# Substitutions in a minibinder against mycothiol acetyltransferase

The target is mycothiol acetyltransferase from Grimontia, possibly a single domain of it.

Target sequence: MNVLVRNASLQDVSNIAQIHVDAWIQTYEGLIPEDYIKAQTLEKREALWRKIISKNLAHVLVAEQNHSLIGFASFGQDVDSPTPNSYELTSIYLLPQATGRGVGKALYSECEKRLQHLQAESVSLWVLDTNHRAINFYNKLGFEATGKSNKERSGNITLNDLEMVKRLDIS

Starting minibinder: FDLREIISKIGEDPEEAFDELMKRYDKVKEKYDEVEDEDSEEGIELRYELLEIARAALFVARQGP

Folding the sequences together gives this model.
């Protein structure tokens, strides 16, 4: 089965929100308190993604298979970076059953094509330090750890995110 | 000044933080749409503020509560 990657539209908001909630639960279950995970309701995610897409706050792509969304990604310009043309991959999530099938690679590859059209010189991301599967996935895509980390609190737990960066071939 | 830091200090209600960012975005967007010269100092500053707010909104979307 081929995976189609395309721009998200407002028709996709409910499906994006559902993927986000499901993937978030899978990623953080056992790492943060269940009450904090459950606070990520579908209604809250729908409202958020509707505004992001309707206001064009980010580039949002969806992965489709058999007319069903199985993943999405978002990226935007990193305006806080002192380096011009820096972008951030802010989300990349798949349904659990879509992982390990090359869908993530297909989705990222299309993101990278869009970044190259935007003249992006680099793309960065933040990944939970204990999320070894994601770190390995990003390494295989050509991302490298920068050595920077960021601690954030989620309830009584401190999460440690690692920065990874990929330099892009520009025109 | 770091919008992400301010958002996290507002508390553990990311929905409220996101709504405040959207209200600020709309106000700045209205001002930006009225700028006569987008490449003026004012136009450039407003465009960067819109990008900062957009990035902060995406940061809230990425983070949990």
């Amino acid at each position: 089965m081929n995976v189609l990657v395309r721009n998200a539209s407002l028709q996709d908001v409910s499906n994006i929100a559902q993927i986000h909630v499901d993937a978030w639960i899978q990623t953080y279950e056992g790492l943060i308190p269940e009450d904090y995970i459950k606070a990520q309701t579908l209604e809250k995610r729908e409202a958020l993604w509707r505004k992001i897409i309707s206001k064009n706050l980010a580039h949002v792509l969806v992965a489709e298979q058999n007319h069903s969304l199985i993943g999405f990604a978002s990226f935007g310009q990193d305006v806080d970076s002192p380096t011009p043309n820096s972008y951030e991959l802010t989300s990349i999530y798949l349904l659990p059953q879509a992982t390990g099938r090359g869908v993530g690679k297909a989705l990222y590859s299309e993101c990278e094509k869009r970044l190259q059209h935007l003249q992006a010189e680099s793309v960065s991301l933040w990944v939970l330090d204990t999320n070894h599967r994601a770190i390995n996935f990003y390494n295989k895509l050509g991302f490298e750890a920068t050595g920077k980390s960021n601690k954030e609190r989620s309830g009584n737990i401190t999460l440690n995110d690692l920065e990874m960066v990929k330099r892009l071939d520009i025109s | 000044f770091d919008l992400r830091e301010i958002i996290s200090k507002i508390g553990e209600d990311p929905e409220e933080a996101f709504d405040e960012l959207m209200k600020r975005y709309d106000k700045v967007k209205e001002k930006y749409d009225e700028v006569e010269d987008e490449d003026s100092e004012e136009g450039i500053e407003l465009r960067y503020e819109l990008l900062e707010i957009a990035r902060a909104a995406l940061f809230v979307a990425r983070q949990g509560p």

Every structure and binding outcome here is a computed prediction, and none has been measured in an experiment.

## The C-terminal end of helix 3

When L58V, A61I and Q63T are modeled together, the complex with the target is destabilized. In the starting binder, Leu58 rests against the target's Ile52, Ala58 and Thr90. The binder's Ala61 touches target Leu48 and makes a backbone hydrogen bond to target Arg45, while its Gln63 only grazes the surface. The variant has no reliable placement on the target. Valine's shorter reach may matter, but the three effects cannot be separated. The starting design remains the running best.

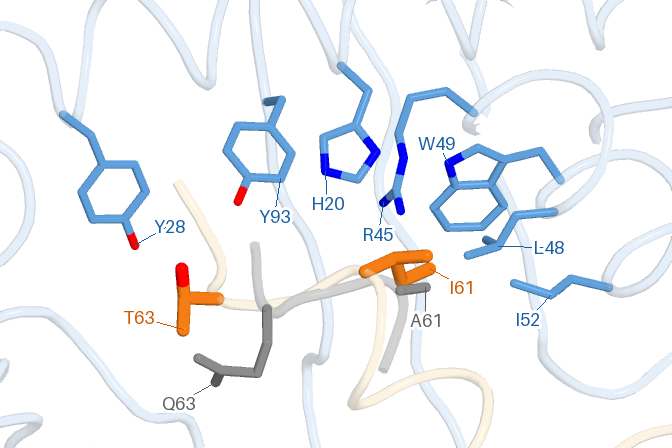
Q63T and A61I, laid onto the earlier pose near target Arg45, Leu48, Trp49 and Ile52, with old side chains gray, new ones orange and target residues blue. Throughout, dashed lines are the polar contacts of just the one model drawn; the text follows the consensus of the predictions, so the two can differ.

The L58N variant shows much poorer predicted binding and is dropped. Asparagine puts a polar amide where leucine met the target's Ile52, Ala58 and Thr90, and no convincing complex forms. Burying an amide without good hydrogen-bond partners is costly, so this site probably needs a nonpolar side chain.

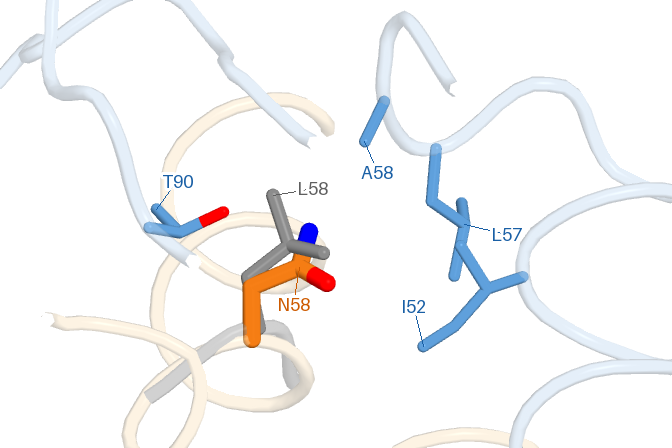
L58N, laid onto the earlier pose beside target Ile52, Leu57, Ala58 and Thr90.

With F59I, predicted binding improves. The binder's Phe59 only brushes target Glu152, and isoleucine makes no lasting contact with the target, so the contacts do not explain the gain. F59I enters the running best.

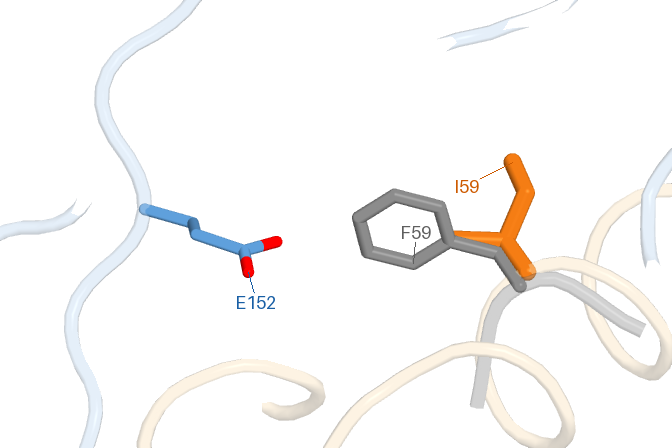
F59I near target Glu152.

The binder is next changed by R62H, Q63H and P65M, with no net effect on predicted binding. Its Arg62 lay against target Trp126 and formed a salt bridge with Asp161, whereas histidine hydrogen-bonds to the backbone of target Thr90. The binder's His63 turns a glancing contact with target Glu152 into a hydrogen bond. Its Met65 trades proline's packing on target Tyr36 and Gln40 for a backbone hydrogen bond to Gln40 and contact with Leu48. Gains and losses may cancel, and none of the three is kept.

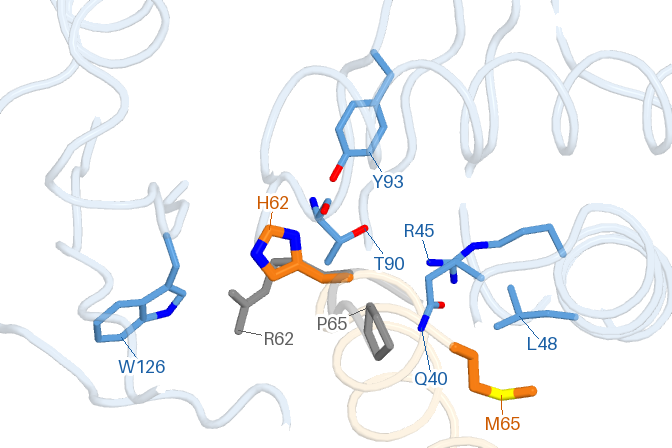
P65M and R62H, with the old binder laid onto the new pose, among target Gln40, Leu48, Thr90 and Trp126.

Modeling L51Y, R62Q and P65G together strongly destabilizes the complex, and the variant is set aside. The binder's Leu51, which touched target Val79, becomes a bulkier aromatic. Glutamine lacks the charge that paired binder Arg62 with target Asp161, and glycine removes the proline ring that met target Tyr36 and Gln40. Any of these could contribute, and there is no dependable pose to tell them apart.

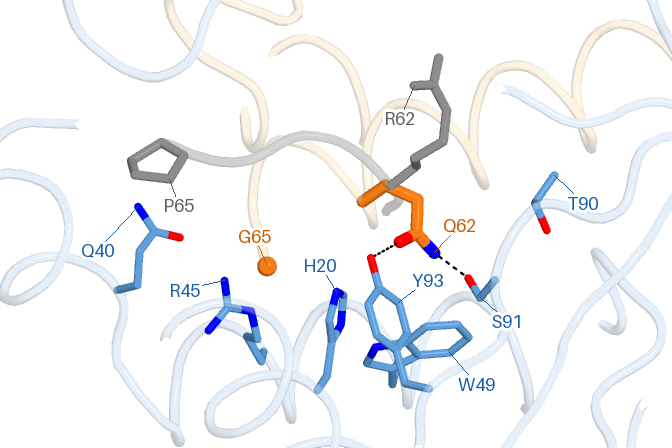
R62Q and P65G near target Gln40, Arg45, Thr90 and Tyr93.

## The faces of helices 2 and 3

The F18E variant shows far poorer predicted binding and is discarded. The binder's Phe18, on helix 2, sits against Leu48, Lys51 and Ile52 of a target helix. With glutamate, the binder finds no settled position. Although that lysine offers an opposite charge, the patch seems to call for a hydrophobic partner.

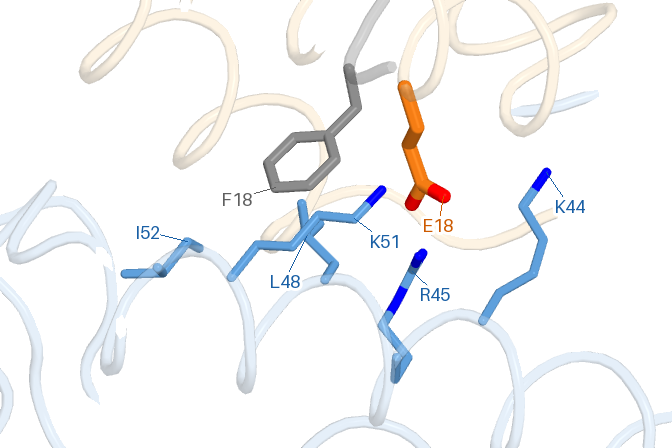
F18E beside target Leu48, Lys51 and Ile52.

With I44L, predicted binding is essentially unaffected. Neither side chain at this helix 3 position holds a contact with the target. Elsewhere, the binder's Tyr48 loses a hydrogen bond to the backbone of target Val79, at little apparent cost. The running best keeps Ile44.

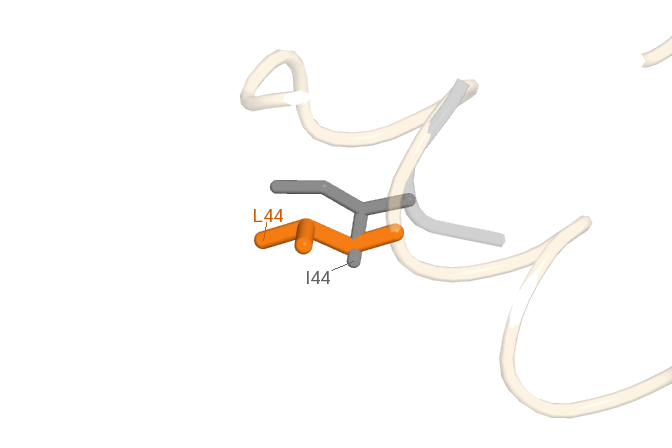
I44L, with no target residue close enough to be drawn.

The binder is changed by E12K, E52R and A61L, and predicted binding stays about level. Binder position 12 is clear of the target before and after. The binder's Glu52 sat close to the like-charged target Asp80, and arginine turns that encounter into a salt bridge. Its Leu61 keeps alanine's contacts and extends to target His20 and Ile52. However, binder Arg55 loses its own salt bridge to Asp80, and the hydrogen bond from binder Tyr48 disappears. The arginines may simply be competing for one partner. The variant is not carried forward.

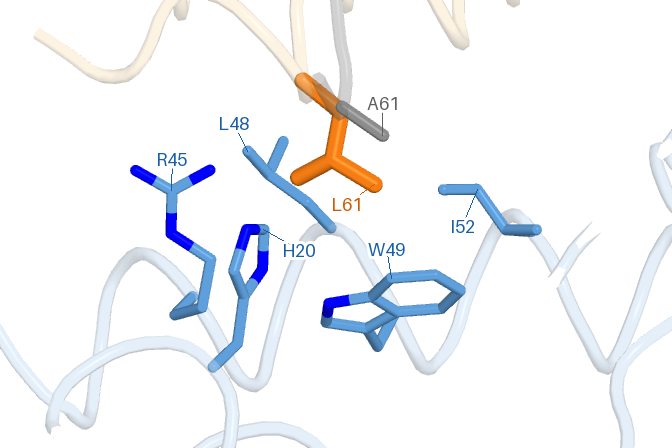
A61L among target His20, Arg45, Leu48, Trp49 and Ile52.

When F18Y is modeled, the complex is severely destabilized, so Phe18 stays in the binder. Tyrosine adds only a hydroxyl to the ring that met target Leu48, Lys51 and Ile52, yet no credible pose remains. The site may lack either room or a hydrogen-bond partner for that group.

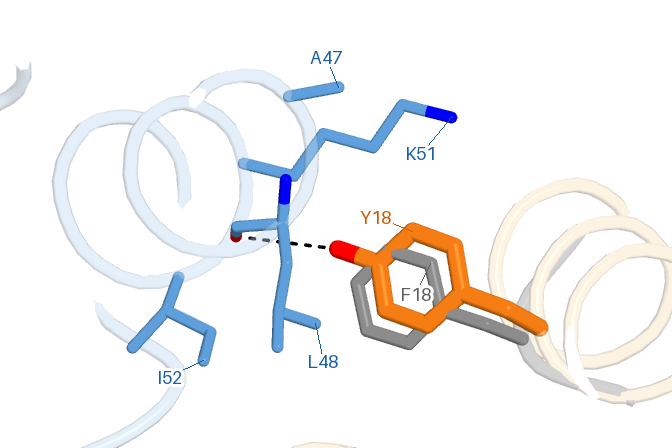
F18Y beside target Ala47, Leu48, Lys51 and Ile52.

The variant with F18H, Y48I and V60L shows much poorer predicted binding and is also dropped. Histidine makes the ring at binder position 18 smaller and more polar. Isoleucine cannot make the hydrogen bond that binder Tyr48 offered the backbone of target Val79, and leucine enlarges binder Val60, which only skimmed target Leu48. The complex is too uncertain to read. Earlier results cast suspicion on F18H, though it is not isolated here.

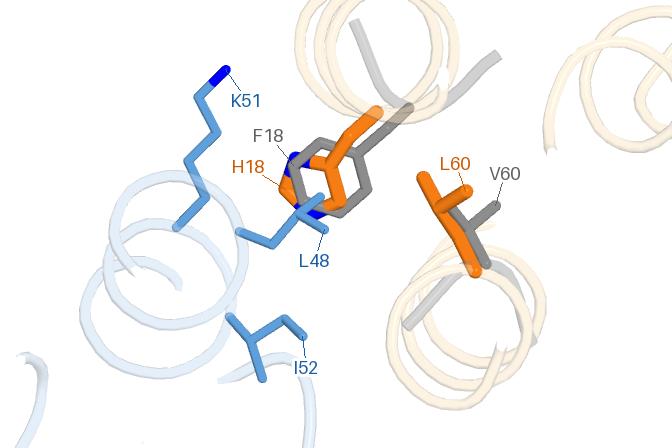
F18H and V60L near target Leu48, Lys51 and Ile52.

With F18I, Y25H and R55K, predicted binding suffers, although the binder still docks. Its Ile18 reaches target Leu48 but no longer Lys51 or Ile52. Its His25 keeps tyrosine's contacts with target Lys55 and Leu57. Its Lys55 retains arginine's salt bridges to target Asp78 and Asp80 but loses the one to Glu88. Binder Val60 gains contact with target Leu48, while binder Tyr48 loses its hydrogen bond. Reduced coverage at positions 18 and 55 plausibly contributes, and the running best is unchanged.

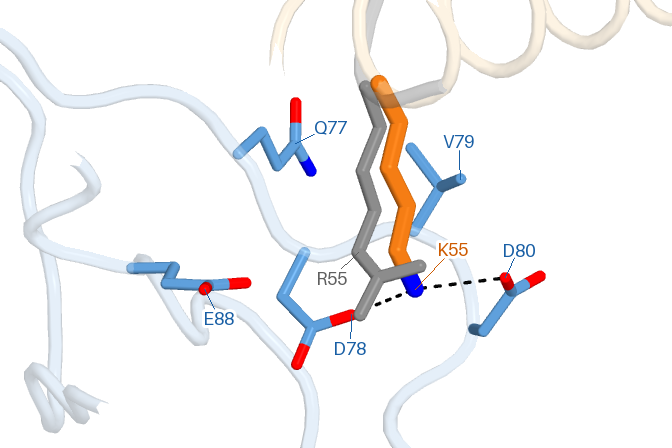
R55K facing target Asp78, Val79, Asp80 and Glu88.

## Around the target's Ile52 and Leu57

The binder is changed by L58M, and predicted binding is enhanced. Methionine preserves leucine's contacts with target Ile52, Ala58 and Thr90 and also reaches Trp49. A longer, flexible, nonpolar chain probably fills this site better, consistent with the poor showing of polar asparagine. L58M joins F59I in the running best.

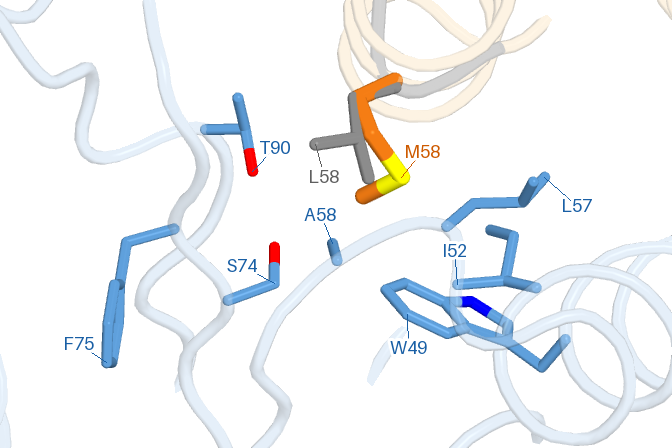
L58M among target Trp49, Ile52, Ala58 and Thr90.

When F18Y is modeled on this updated binder, the complex is again strongly destabilized. Phenylalanine's packing against target Leu48, Lys51 and Ile52 gives way to no reliable pose. Methionine at binder position 58 does not make the hydroxyl acceptable, and the substitution is dropped.

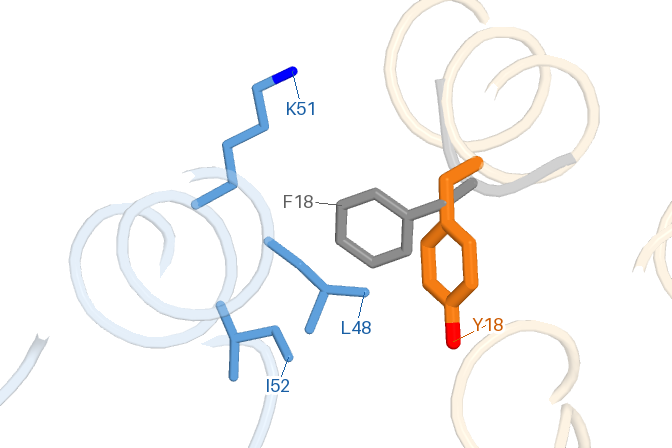
F18Y, laid onto the earlier pose beside target Leu48, Lys51 and Ile52.

The A54D variant shows far poorer predicted binding and is not kept. The binder's Ala54, on helix 3, presents a methyl group to target Leu57. Aspartate brings extra bulk and a charge to that nonpolar contact, and either could explain why the binder no longer settles on the target.

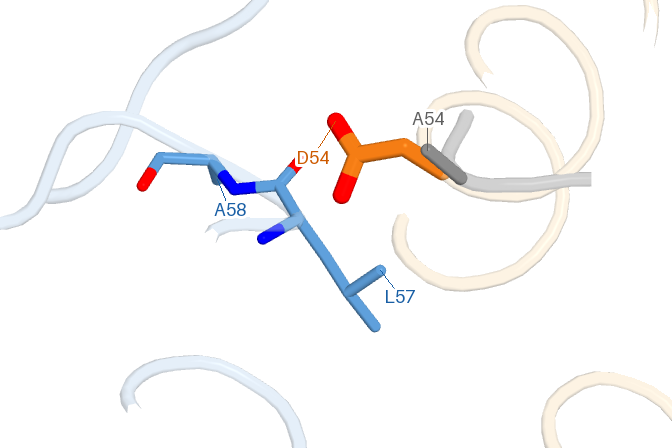
A54D, laid onto the earlier pose next to target Leu57 and Ala58.

## The binder's tail and the edges of the interface

With P65I, predicted binding improves. Proline at the binder's C-terminus touched target Gln40. Isoleucine makes a backbone hydrogen bond to Gln40 and lies against target Lys44 and Leu48. Nearby, binder Arg62 gains salt bridges to target Glu152 and Asp161, and binder Gln63 gains a backbone hydrogen bond to target Tyr36. In exchange, binder Glu15 loses its pairing with target Lys44, and binder Phe18 loses contact with target Ile52. Removing proline's constraint may let the tail settle better, although the earlier methionine and glycine, each accompanied by other changes, brought no gain. P65I is carried forward.

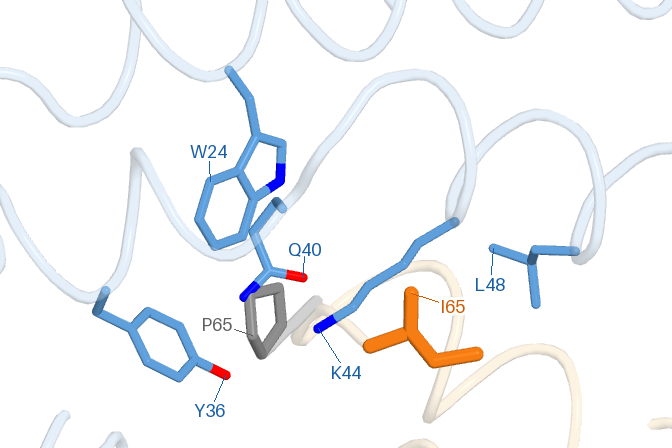
P65I near target Gln40, Lys44 and Leu48.

The binder is changed by R62K, with no net effect on predicted binding. Arginine paired with target Glu152 and Asp161. Lysine keeps the Asp161 salt bridge, leans on target Trp126 and hydrogen-bonds to its backbone. Binder Asp19 gains a salt bridge to target Lys51 and binder Ala61 a backbone hydrogen bond to target Arg45, while binder Gln63 loses a hydrogen bond to target Glu152. Either positive side chain seems to suit this acidic area, and the running best keeps Arg62.

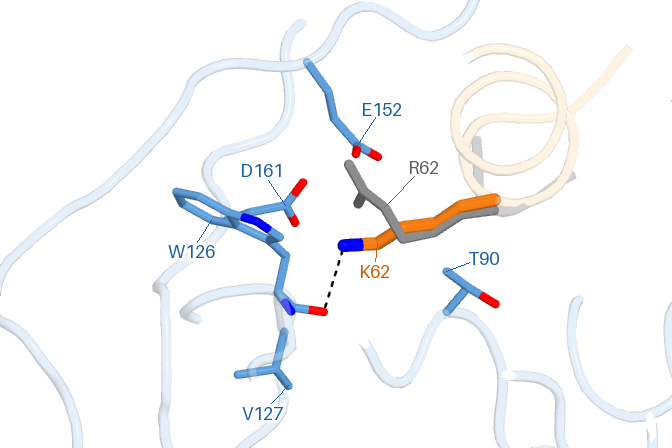
R62K among target Trp126, Glu152 and Asp161.

When E15W, E20Q and R55Y are modeled together, the complex is stabilized. The binder's Glu15 had only a faint contact with target Lys44, whereas tryptophan spreads across target Gln40, Lys44, Arg45 and Leu48 and hydrogen-bonds to Gln40. Binder position 20 stays clear of the target. The binder's Tyr55 gives up arginine's salt bridges to target Asp78, Asp80 and Glu88, but lies against all three and Val79, hydrogen-bonding to Asp78 and Glu88.

Elsewhere, binder Gly11 gains a backbone hydrogen bond with target Gly155, binder Phe18 regains target Ile52, and binder Ala61 meets target Trp49. Binder Tyr48, Met58 and Arg62 lose their packing on target Val79, packing on Trp49 and salt bridge to Asp161, respectively. Broad aromatic contact is a plausible source of the gain, but no one substitution can be credited. All three enter the running best.

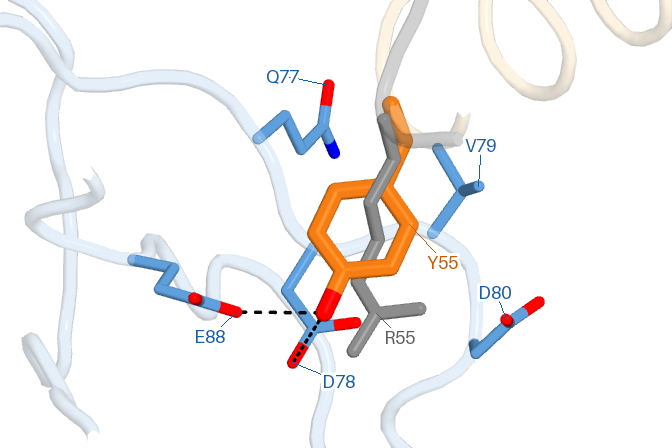
R55Y against target Asp78, Val79, Asp80 and Glu88.

The A61I variant shows essentially unchanged predicted binding. Isoleucine keeps alanine's contact with target Trp49 and adds Ile52. Meanwhile, binder Glu52 loses contact with target Val79, and binder Tyr55 lets go of target Glu88. As in the variant containing A61L, extra bulk here comes with losses further along the helix, so Ala61 stays.

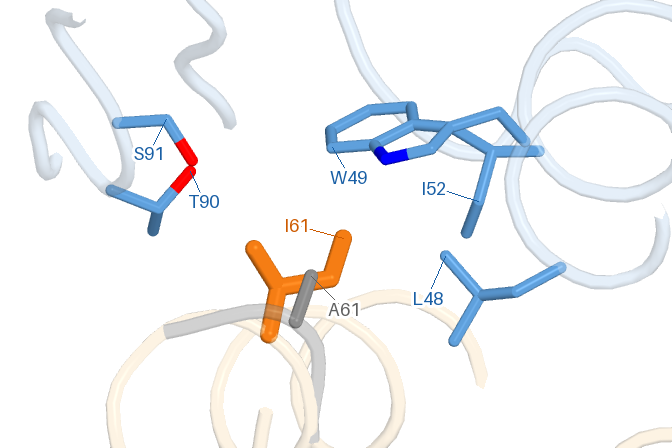
A61I near target Leu48, Trp49 and Ile52.

## What the target wants from a binder

The best design overall carries E15W, E20Q, R55Y, L58M, F59I and P65I. Its predicted binding is far better than that of the starting design, and its interface is modeled with confidence.

Final sequence: FDLREIISKIGEDPWEAFDQLMKRYDKVKEKYDEVEDEDSEEGIELRYELLEIAYAAMIVARQGI

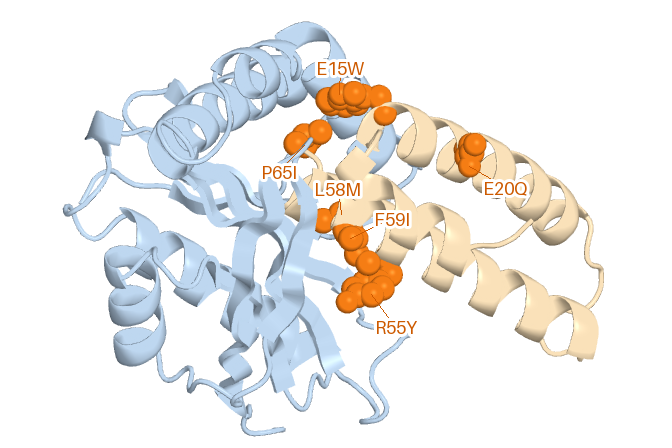
The final complex, with the target pale blue, the binder pale orange and side chains that differ from the start shown as orange spheres.

The predictions favor a nonpolar center. Binder position 18 wants phenylalanine against target Leu48, Lys51 and Ile52. Position 58 does best with methionine against target Ala58 and Thr90, and position 54 favors small alanine over aspartate beside target Leu57. The binder's Met22 and Tyr25 also cover Leu57 and its Asp26 pairs with target Lys55, although none of these three is tested alone.

Around that center, the predictions favor binder Trp15 on the target's Gln40 to Leu48 stretch and binder Tyr55 on its acidic Asp78, Asp80 and Glu88 patch, a pair supported only in combination with each other and E20Q. They also favor isoleucine over proline at binder position 65 and, for reasons the contacts do not reveal, over phenylalanine at 59. Arginine and lysine serve about equally at 62, and enlarging position 61 brings no net benefit.

Above all, the predictions argue against adding polarity or charge at binder positions 18, 54 and 58, where even one extra hydroxyl on Phe18 undoes the modeled complex.